# Antibody replacements against a DUF2511 domain-containing protein

The antibody Fv covers a surface of helices and loops on a DUF2511 domain-containing protein from Gammaproteobacteria, where nonpolar patches lie among charged and polar side chains. All structures and binding outcomes here are computed, with no affinity measurements behind them.

Target sequence: MNIRTTLIVVILFALSGCGQSSSSGLEVSKGEFGESWPFTVESGVVDCVDGQAAIFKTGGTSYQLNGFARSSGYAPIDPIWRENPEIPGVRVNIGSMIDLALEQC

Starting design: VH: EVKLVESGGGLVQPGGSRKLSCAASGFDFNFYRMAWVRQAPGKGPEWVAFIYTFASTSYYADTVTGRFTISRENAKNTLYLEMSSLRSEDTAMYYCARMDFFGSDIAILDYWGQGTSVTVSS VL: DVVMTQTPLSLPVSLGDQASISCRSSQSLLYSDGNTYLHWYLQKPGQSPKLLIYKVSNRFSGVPDRFSGSGSGTDFTLKISRVEAEDLGVYFCSQSVQGPPTFGGGTKLEIK

Predicted complex (target, then binder):
Amino acid sequence: MNIRTTLIVVILFALSGCGQSSSSGLEVSKGEFGESWPFTVESGVVDCVDGQAAIFKTGGTSYQLNGFARSSGYAPIDPIWRENPEIPGVRVNIGSMIDLALEQC
Amino acid sequence: EVKLVESGGGLVQPGGSRKLSCAASGFDFNFYRMAWVRQAPGKGPEWVAFIYTFASTSYYADTVTGRFTISRENAKNTLYLEMSSLRSEDTAMYYCARMDFFGSDIAILDYWGQGTSVTVSS
Amino acid sequence: DVVMTQTPLSLPVSLGDQASISCRSSQSLLYSDGNTYLHWYLQKPGQSPKLLIYKVSNRFSGVPDRFSGSGSGTDFTLKISRVEAEDLGVYFCSQSVQGPPTFGGGTKLEIK
Repeated sequence: MNIRTTLIVVILFALSGCGQSSSSGLEVSKGEFGESWPFTVESGVVDCVDGQAAIFKTGGTSYQLNGFARSSGYAPIDPIWRENPEIPGVRVNIGSMIDLALEQC
Repeated sequence: EVKLVESGGGLVQPGGSRKLSCAASGFDFNFYRMAWVRQAPGKGPEWVAFIYTFASTSYYADTVTGRFTISRENAKNTLYLEMSSLRSEDTAMYYCARMDFFGSDIAILDYWGQGTSVTVSS
Repeated sequence: DVVMTQTPLSLPVSLGDQASISCRSSQSLLYSDGNTYLHWYLQKPGQSPKLLIYKVSNRFSGVPDRFSGSGSGTDFTLKISRVEAEDLGVYFCSQSVQGPPTFGGGTKLEIK
């Protein structure tokens, strides 16, 4: 998936209405990320709300990815967050999903 | 096995430039934020810069802003630090480090390379 | 920036001793997720820092159970129940909750 396409469309102008920032984030999937995919579901949309809340949308639910999203009352990510097989008691790294979501701000 | 190998250090004159490289292996480099951390002799480590996974968004310590540039080539599993306008205060061991989100949305520096030494001296 | 202050600067020990190293932060390291983001690193002579303990008390992969961390708020302690030769080096505490990440000045664990 080419993340630059999302960025370009938003800023060009004029634009309260041309904004692809009004589009609903960036599609992501297990197929793109392979072993680094951190979720138990196969796809969804990462997005940024209120300029700072990183979320992951799948199956009609918006899940928190960062502390701002948690404070805003989005659903806990834990039910769909894969366990890290190398470090007992922790989940797979979600840094890439957070970064992609924040780029949608 | 996570492995980070820095190179490109050495002796440089004040005001000079230097480009450091870090070769990464043993993990999917594309999906980790990466950082440079430096350590002056006898001192604790000091964070220098970090860069986002898929994008060129990067952040710098105030002490290096405008002089240093962090970058990455994901196709080559390589992180870079371009340093310019070097000062004696930049003398340190420079480490490449991986940022990991251990079951949280706050990153931790979990693996460090062995470092490459930069000495800024006349 | 959050200032990390370690004591002592040097801790001479005999092998088999218990060792205790303190770290104080200038601000609370508690985050909104209920976790405290205080970490410990060991830098053995001639090596880079290695992650030892993360989030106060969690041992990183391969770290022996003679290492334990404790504390809350701004006051933290690393304990080594029985010091072995491989434990000698400089210990750094670090915080990652408030950008930028910051480190203590180190505590050198060395033989008497």

H: and L: mark the antibody's heavy and light chains, each numbered sequentially; residues without a prefix belong to the target. Each variant is built on and compared with the incumbent, the best design so far.

## The heavy-chain loops around Asp99 and Asn93

H:R33K/A55Y ranks far lower than the starting design. H:Arg33 forms a salt bridge with Asp99, while H:Ala55 has no stable contact. Lysine keeps the charge but offers fewer hydrogen-bonding options, and tyrosine adds bulk. Either could be responsible, and the variant has no reliable docked model to distinguish them.

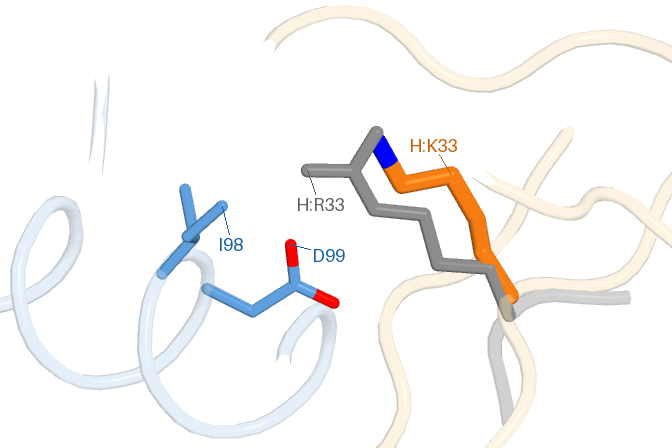
H:R33K near Ile98 and Asp99, with the old side chain gray, the new one orange and target residues blue. These views use one predicted model apiece and draw its polar contacts as dashes; a bond that most other predictions lack is treated as absent in the text.

With H:F54R/F101I and L:D33G, predicted binding is reduced. In the incumbent, H:Phe54 rests on Leu100, and H:Phe101 lies against Gly95 and Ile98 while its backbone hydrogen-bonds to Asn93. L:Asp33 only grazes Arg70. Removing both rings may cost nonpolar packing, though the variant's placement is too uncertain to tell.

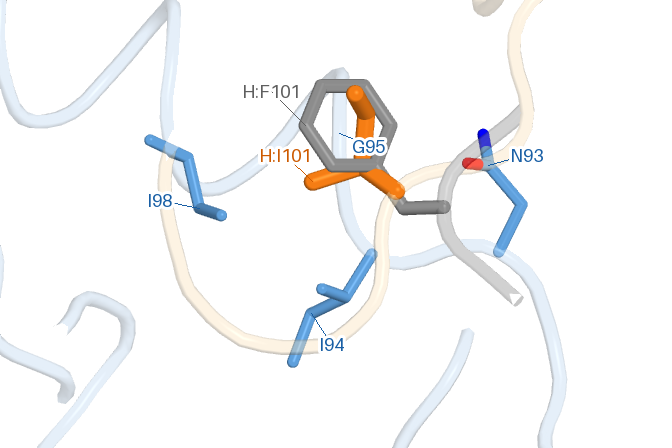
H:F101I beside Asn93, Ile94, Gly95 and Ile98.

H:F102L is favored by the calculation and becomes the incumbent. In CDR-H3, phenylalanine brushes Ile87 and Val90, whereas leucine brushes only Val90. The smaller side chain may be easier to accommodate, but these faint contacts do not explain the gain.

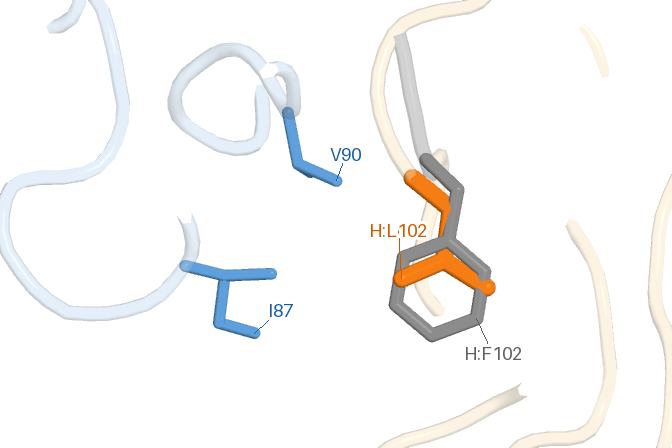
H:F102L near Ile87 and Val90.

Predicted affinity is much lower for H:Y32K/R33I/L102Y. H:Tyr32 normally lies against Asn93, and H:Leu102 has only its light touch on Val90. Isoleucine cannot maintain the H:Arg33 salt bridge to Asp99, a plausible cost, but there are two other replacements and no dependable model of the complex.

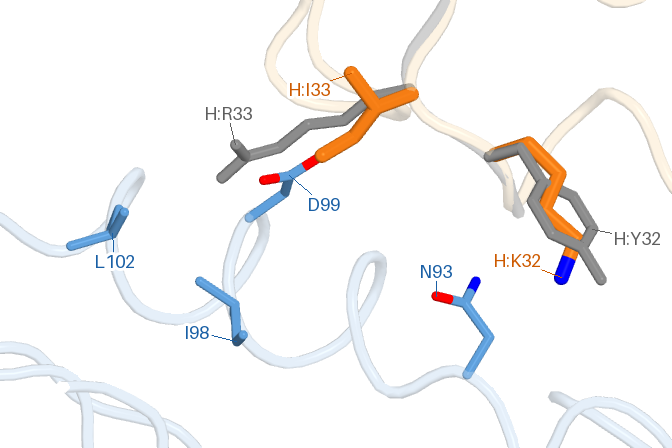
H:R33I and H:Y32K laid onto the earlier design's pose, near Asn93, Ile98, Asp99 and Leu102.

## The light chain at Arg70 and the heavy-chain aromatics

The calculation strongly disfavors H:F101T with L:S32R and finds no convincing binding mode. Threonine offers less surface than H:Phe101 to Gly95 and Ile98. Arginine puts a positive charge where L:Ser32 hydrogen-bonds to the likewise positive Arg70. Lost packing and repulsion are both possible explanations.

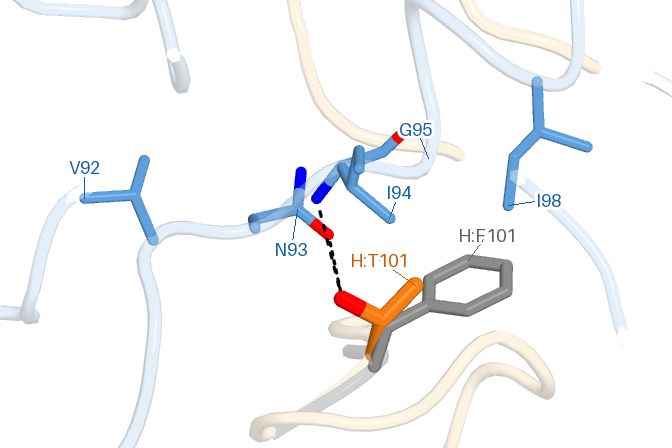
H:F101T beside Asn93, Gly95 and Ile98.

L:Y31F/S32N also ranks far lower. Phenylalanine lacks the hydroxyl of L:Tyr31, which hydrogen-bonds to the Gly67 backbone, and asparagine lengthens the side chain that meets Arg70. The variant docks ambiguously, so why such modest changes cost so much is unresolved.

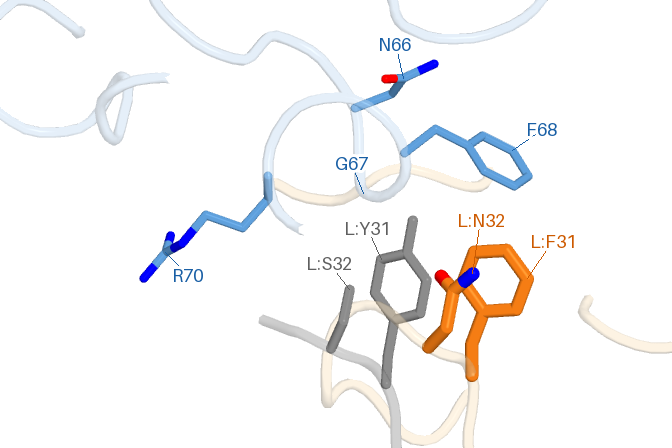
L:S32N and L:Y31F near Asn66, Gly67, Phe68 and Arg70.

Combining H:F54W with L:S32I/D33Q sharply reduces predicted binding. In this incumbent, H:Phe54 fits against Phe33, Ser96 and Leu100, where tryptophan may be too large. The light-chain replacements remove a hydroxyl and a negative charge next to Arg70. Without a trustworthy bound structure, none can be singled out.

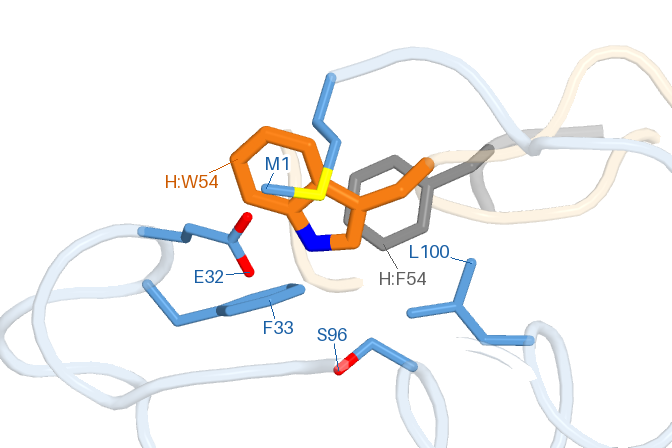
H:F54W near Phe33, Ser96 and Leu100.

H:Y52D alone gives much lower predicted affinity. The tyrosine in CDR-H2 lies against the target's Asp99 and Leu102. No clear pose emerges for aspartate, but it would give up that packing and bring a negative charge close to Asp99, making repulsion a reasonable inference.

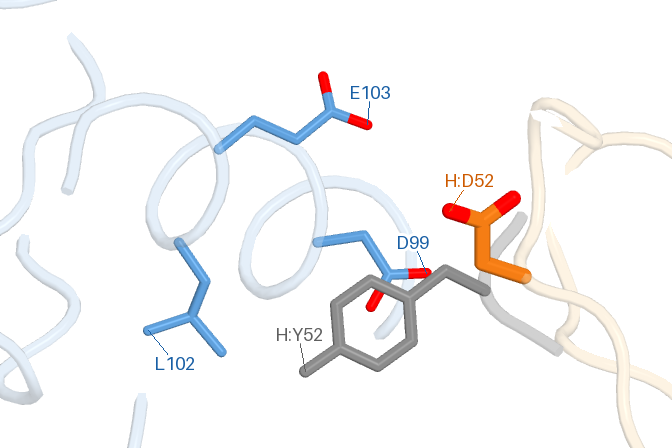
H:Y52D near Asp99, Leu102 and Glu103.

H:F101A with L:Y31H is heavily disfavored by the calculation, again with no settled placement. Alanine removes the ring over Gly95 and Ile98, and histidine shortens the reach toward Gly67. Each variant lacking H:Phe101 ranks lower, which suggests the ring matters, although none changes it alone.

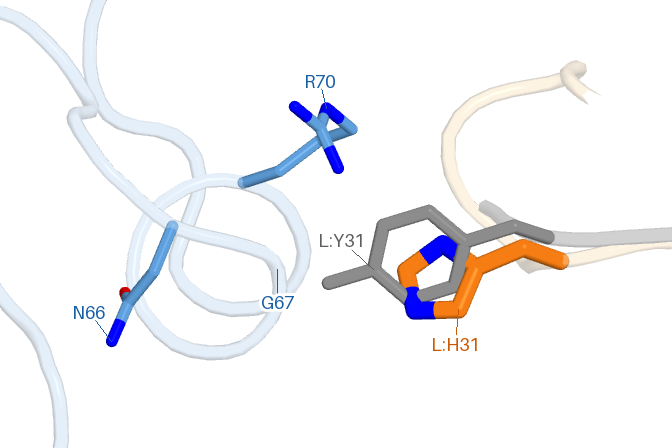
L:Y31H laid onto the earlier design's pose, near Asn66, Gly67 and Arg70.

## CDR-H3 and the surface from Gln64 to Asn93

Predicted binding falls steeply with H:D28Q/D100T/D105H. H:Asp28 hydrogen-bonds to Ser36, and H:Asp100 scarcely reaches Asn93. H:Asp105 does more: it rests on Asn66, hydrogen-bonds to the Gly67 backbone and forms a salt bridge with Arg70. Losing that charge pair is a likely contributor, though it is not isolated and the new contacts cannot be assigned.

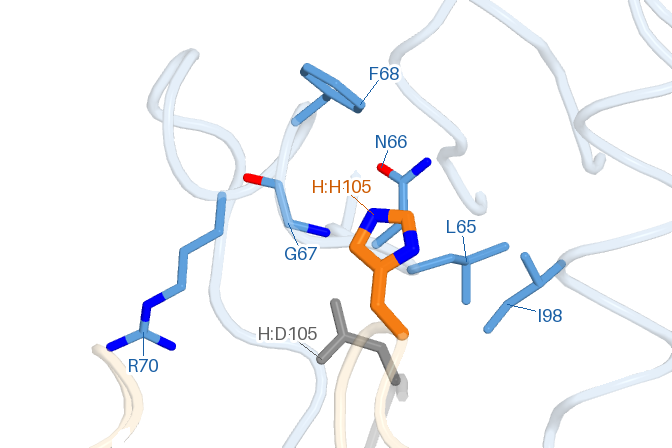
H:D105H near Asn66, Gly67 and Arg70.

For H:D100F/S104I, predicted binding is greatly improved, and this variant becomes the incumbent. H:Phe100 packs against Val90 and Asn93, where aspartate only skimmed Asn93. H:Ser104 made glancing contact with Trp81 and Ile94; isoleucine settles against Gln64, Leu65, Asn66, Arg70 and Trp81. The larger nonpolar side chains appear to fill underused space.

The binder also shifts, bringing H:Thr53 against Asp99, H:Phe101 against Ile94 and framework L:Tyr54 against Val90. The hydrogen bonds from H:Asp28 to Ser36 and from L:Tyr31 to Gly67 disappear, so neither seems essential in this pose.

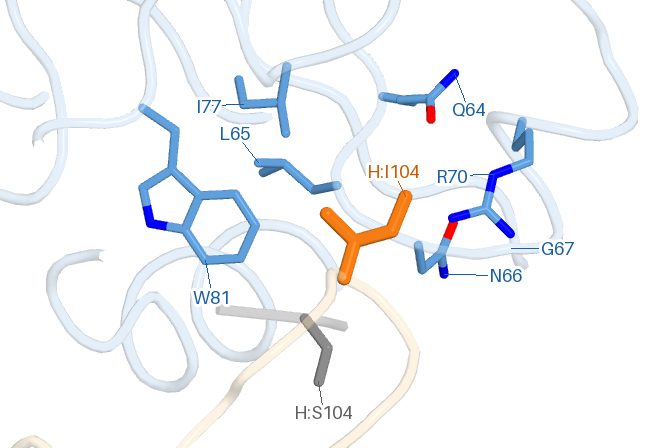
H:S104I among Gln64, Leu65, Asn66, Arg70 and Trp81.

## CDR-H2 and the edges of the interface

H:Y52L/G103N/A107T ranks higher still and is carried forward. H:Leu52 keeps the packing on Asp99 but loses tyrosine's contact with the target's Leu102. H:Asn103 grazes Trp81 as glycine did, neither residue at H:107 makes stable contact, and L:Ser32 loses its hydrogen bond to Arg70. The contacts leave the gain unexplained. Set beside H:Y52D, the result suggests that H:52 needs an uncharged packing surface, not necessarily a ring.

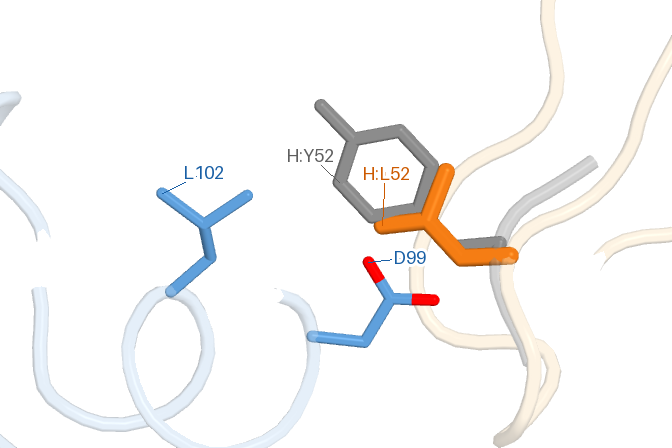
H:Y52L beside Asp99 and Leu102.

Predicted binding is essentially unchanged by H:F31Q/F54V/T57D, so the incumbent stays. H:Gln31 keeps phenylalanine's packing on Phe33 and Ser36 and its backbone bond to Asn93, and now hydrogen-bonds to Ser96 instead of packing against it. H:Val54 trades contacts with Ile3, Ser96 and Leu100 for one with Glu103. H:57 remains unengaged, while L:Phe60 meets Ile87. Gains and losses may cancel, or these positions may simply be tolerant.

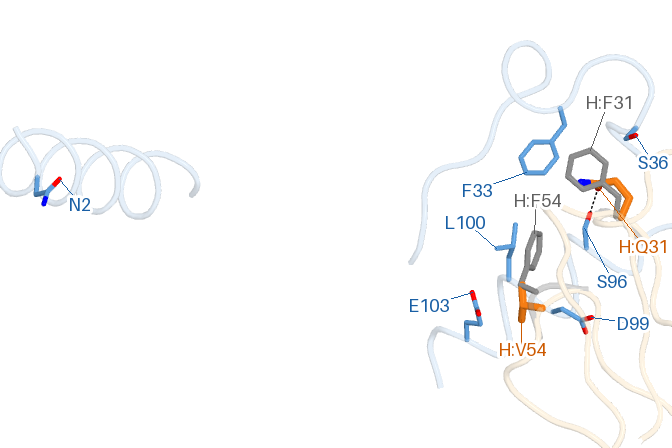
H:F31Q and H:F54V near Phe33, Ser36, Ser96, Leu100 and Glu103.

H:S56T with L:Y31D ranks about level and is not adopted. Threonine still touches Glu103 but lacks serine's hydrogen bond to it. L:Tyr31 now hydrogen-bonds to Arg70 in the incumbent, whereas aspartate makes no lasting contact despite its complementary charge. Both bonds appear dispensable in this background.

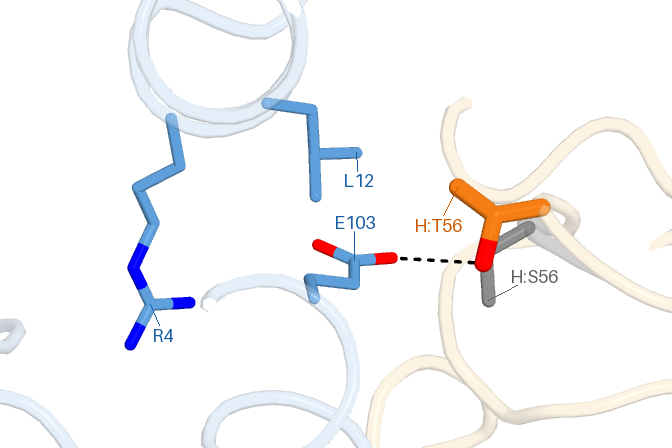
H:S56T near Arg4, Leu12 and Glu103.

## The contacts around Asn93 and the rim of CDR-H2

The reversion H:F100D lowers predicted affinity. Aspartate touches and hydrogen-bonds to Asn93 but gives up the ring's packing on Val90. The backbone bonds from H:Phe31 and H:Phe101 to Asn93 are lost, while H:Met99 gains one and H:Phe101 reaches Trp81. This single replacement shows that H:Phe100 contributes in its own right, probably by covering Val90 and steadying the arrangement around Asn93.

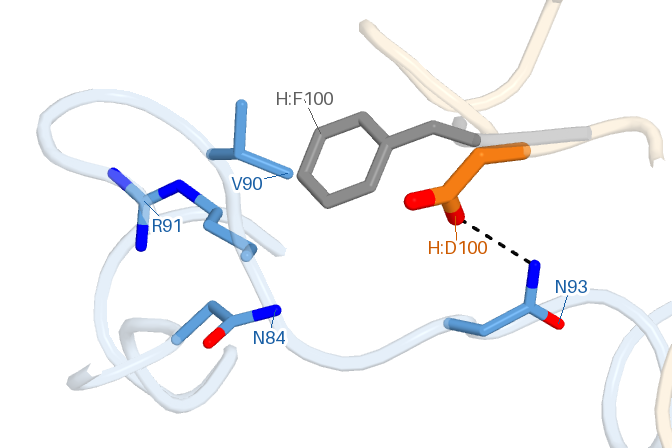
H:F100D near Val90, Arg91 and Asn93.

H:Y32A/T57W is strongly disfavored by the calculation. Alanine loses the packing of H:Tyr32 on Asn93, and tryptophan, replacing an unengaged threonine, only brushes Thr5. The binder moves: H:Phe54 leaves Ser96, and the backbone bond to Asn93 passes from H:Phe31 to H:Met99. Losing the tyrosine may loosen this region, although the added bulk could also be responsible.

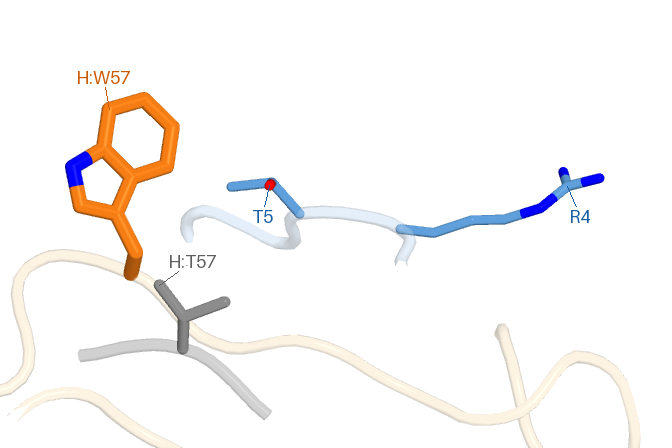
H:T57W near Arg4 and Thr5.

## What this target wants from a binder

The best design carries H:Y52L/D100F/F102L/G103N/S104I/A107T and keeps the starting light chain. It ranks far above the start in predicted binding, with a confidently modelled interface.

Final design: VH: EVKLVESGGGLVQPGGSRKLSCAASGFDFNFYRMAWVRQAPGKGPEWVAFILTFASTSYYADTVTGRFTISRENAKNTLYLEMSSLRSEDTAMYYCARMFFLNIDITILDYWGQGTSVTVSS VL: DVVMTQTPLSLPVSLGDQASISCRSSQSLLYSDGNTYLHWYLQKPGQSPKLLIYKVSNRFSGVPDRFSGSGSGTDFTLKISRVEAEDLGVYFCSQSVQGPPTFGGGTKLEIK

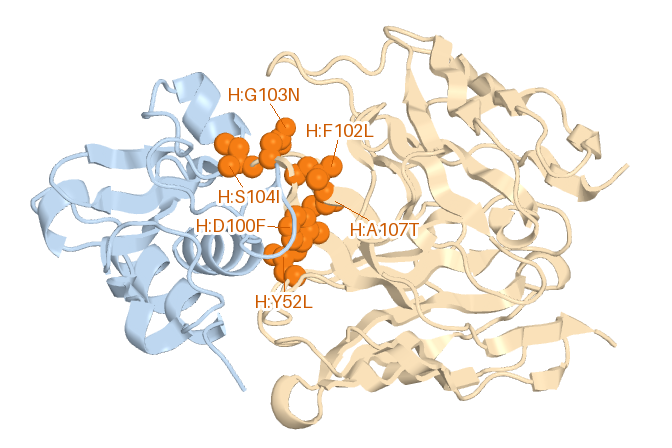
The whole final complex, with the target pale blue, the binder pale orange and side chains that differ from the start as orange spheres.

The predictions favor substantial nonpolar side chains in CDR-H3: H:Phe100 over Val90 and Asn93, H:Phe101 against Ile94, Gly95 and Ile98, and H:Ile104 between Trp81 and the stretch from Gln64 to Asn66. At H:102, which hardly meets the target, they prefer leucine to phenylalanine.

Around that core, they favor keeping H:Arg33 paired with Asp99, H:Asp105 paired with Arg70, and H:Tyr32 against Asn93. Evidence for these residues, as for H:Phe101 and H:Ile104, comes only from combined replacements. H:52 suits an uncharged side chain such as leucine, beside the hydrogen bonds from H:Thr53 to Asp99. H:31, H:54, H:56 and L:31 tolerate some substitutions in the final background, with no predicted benefit.

The calculations argue most directly against aspartate at H:52 or H:100. More tentatively, they advise against shrinking H:Tyr32 or H:Phe101, disrupting either salt bridge, or placing a positive charge next to Arg70.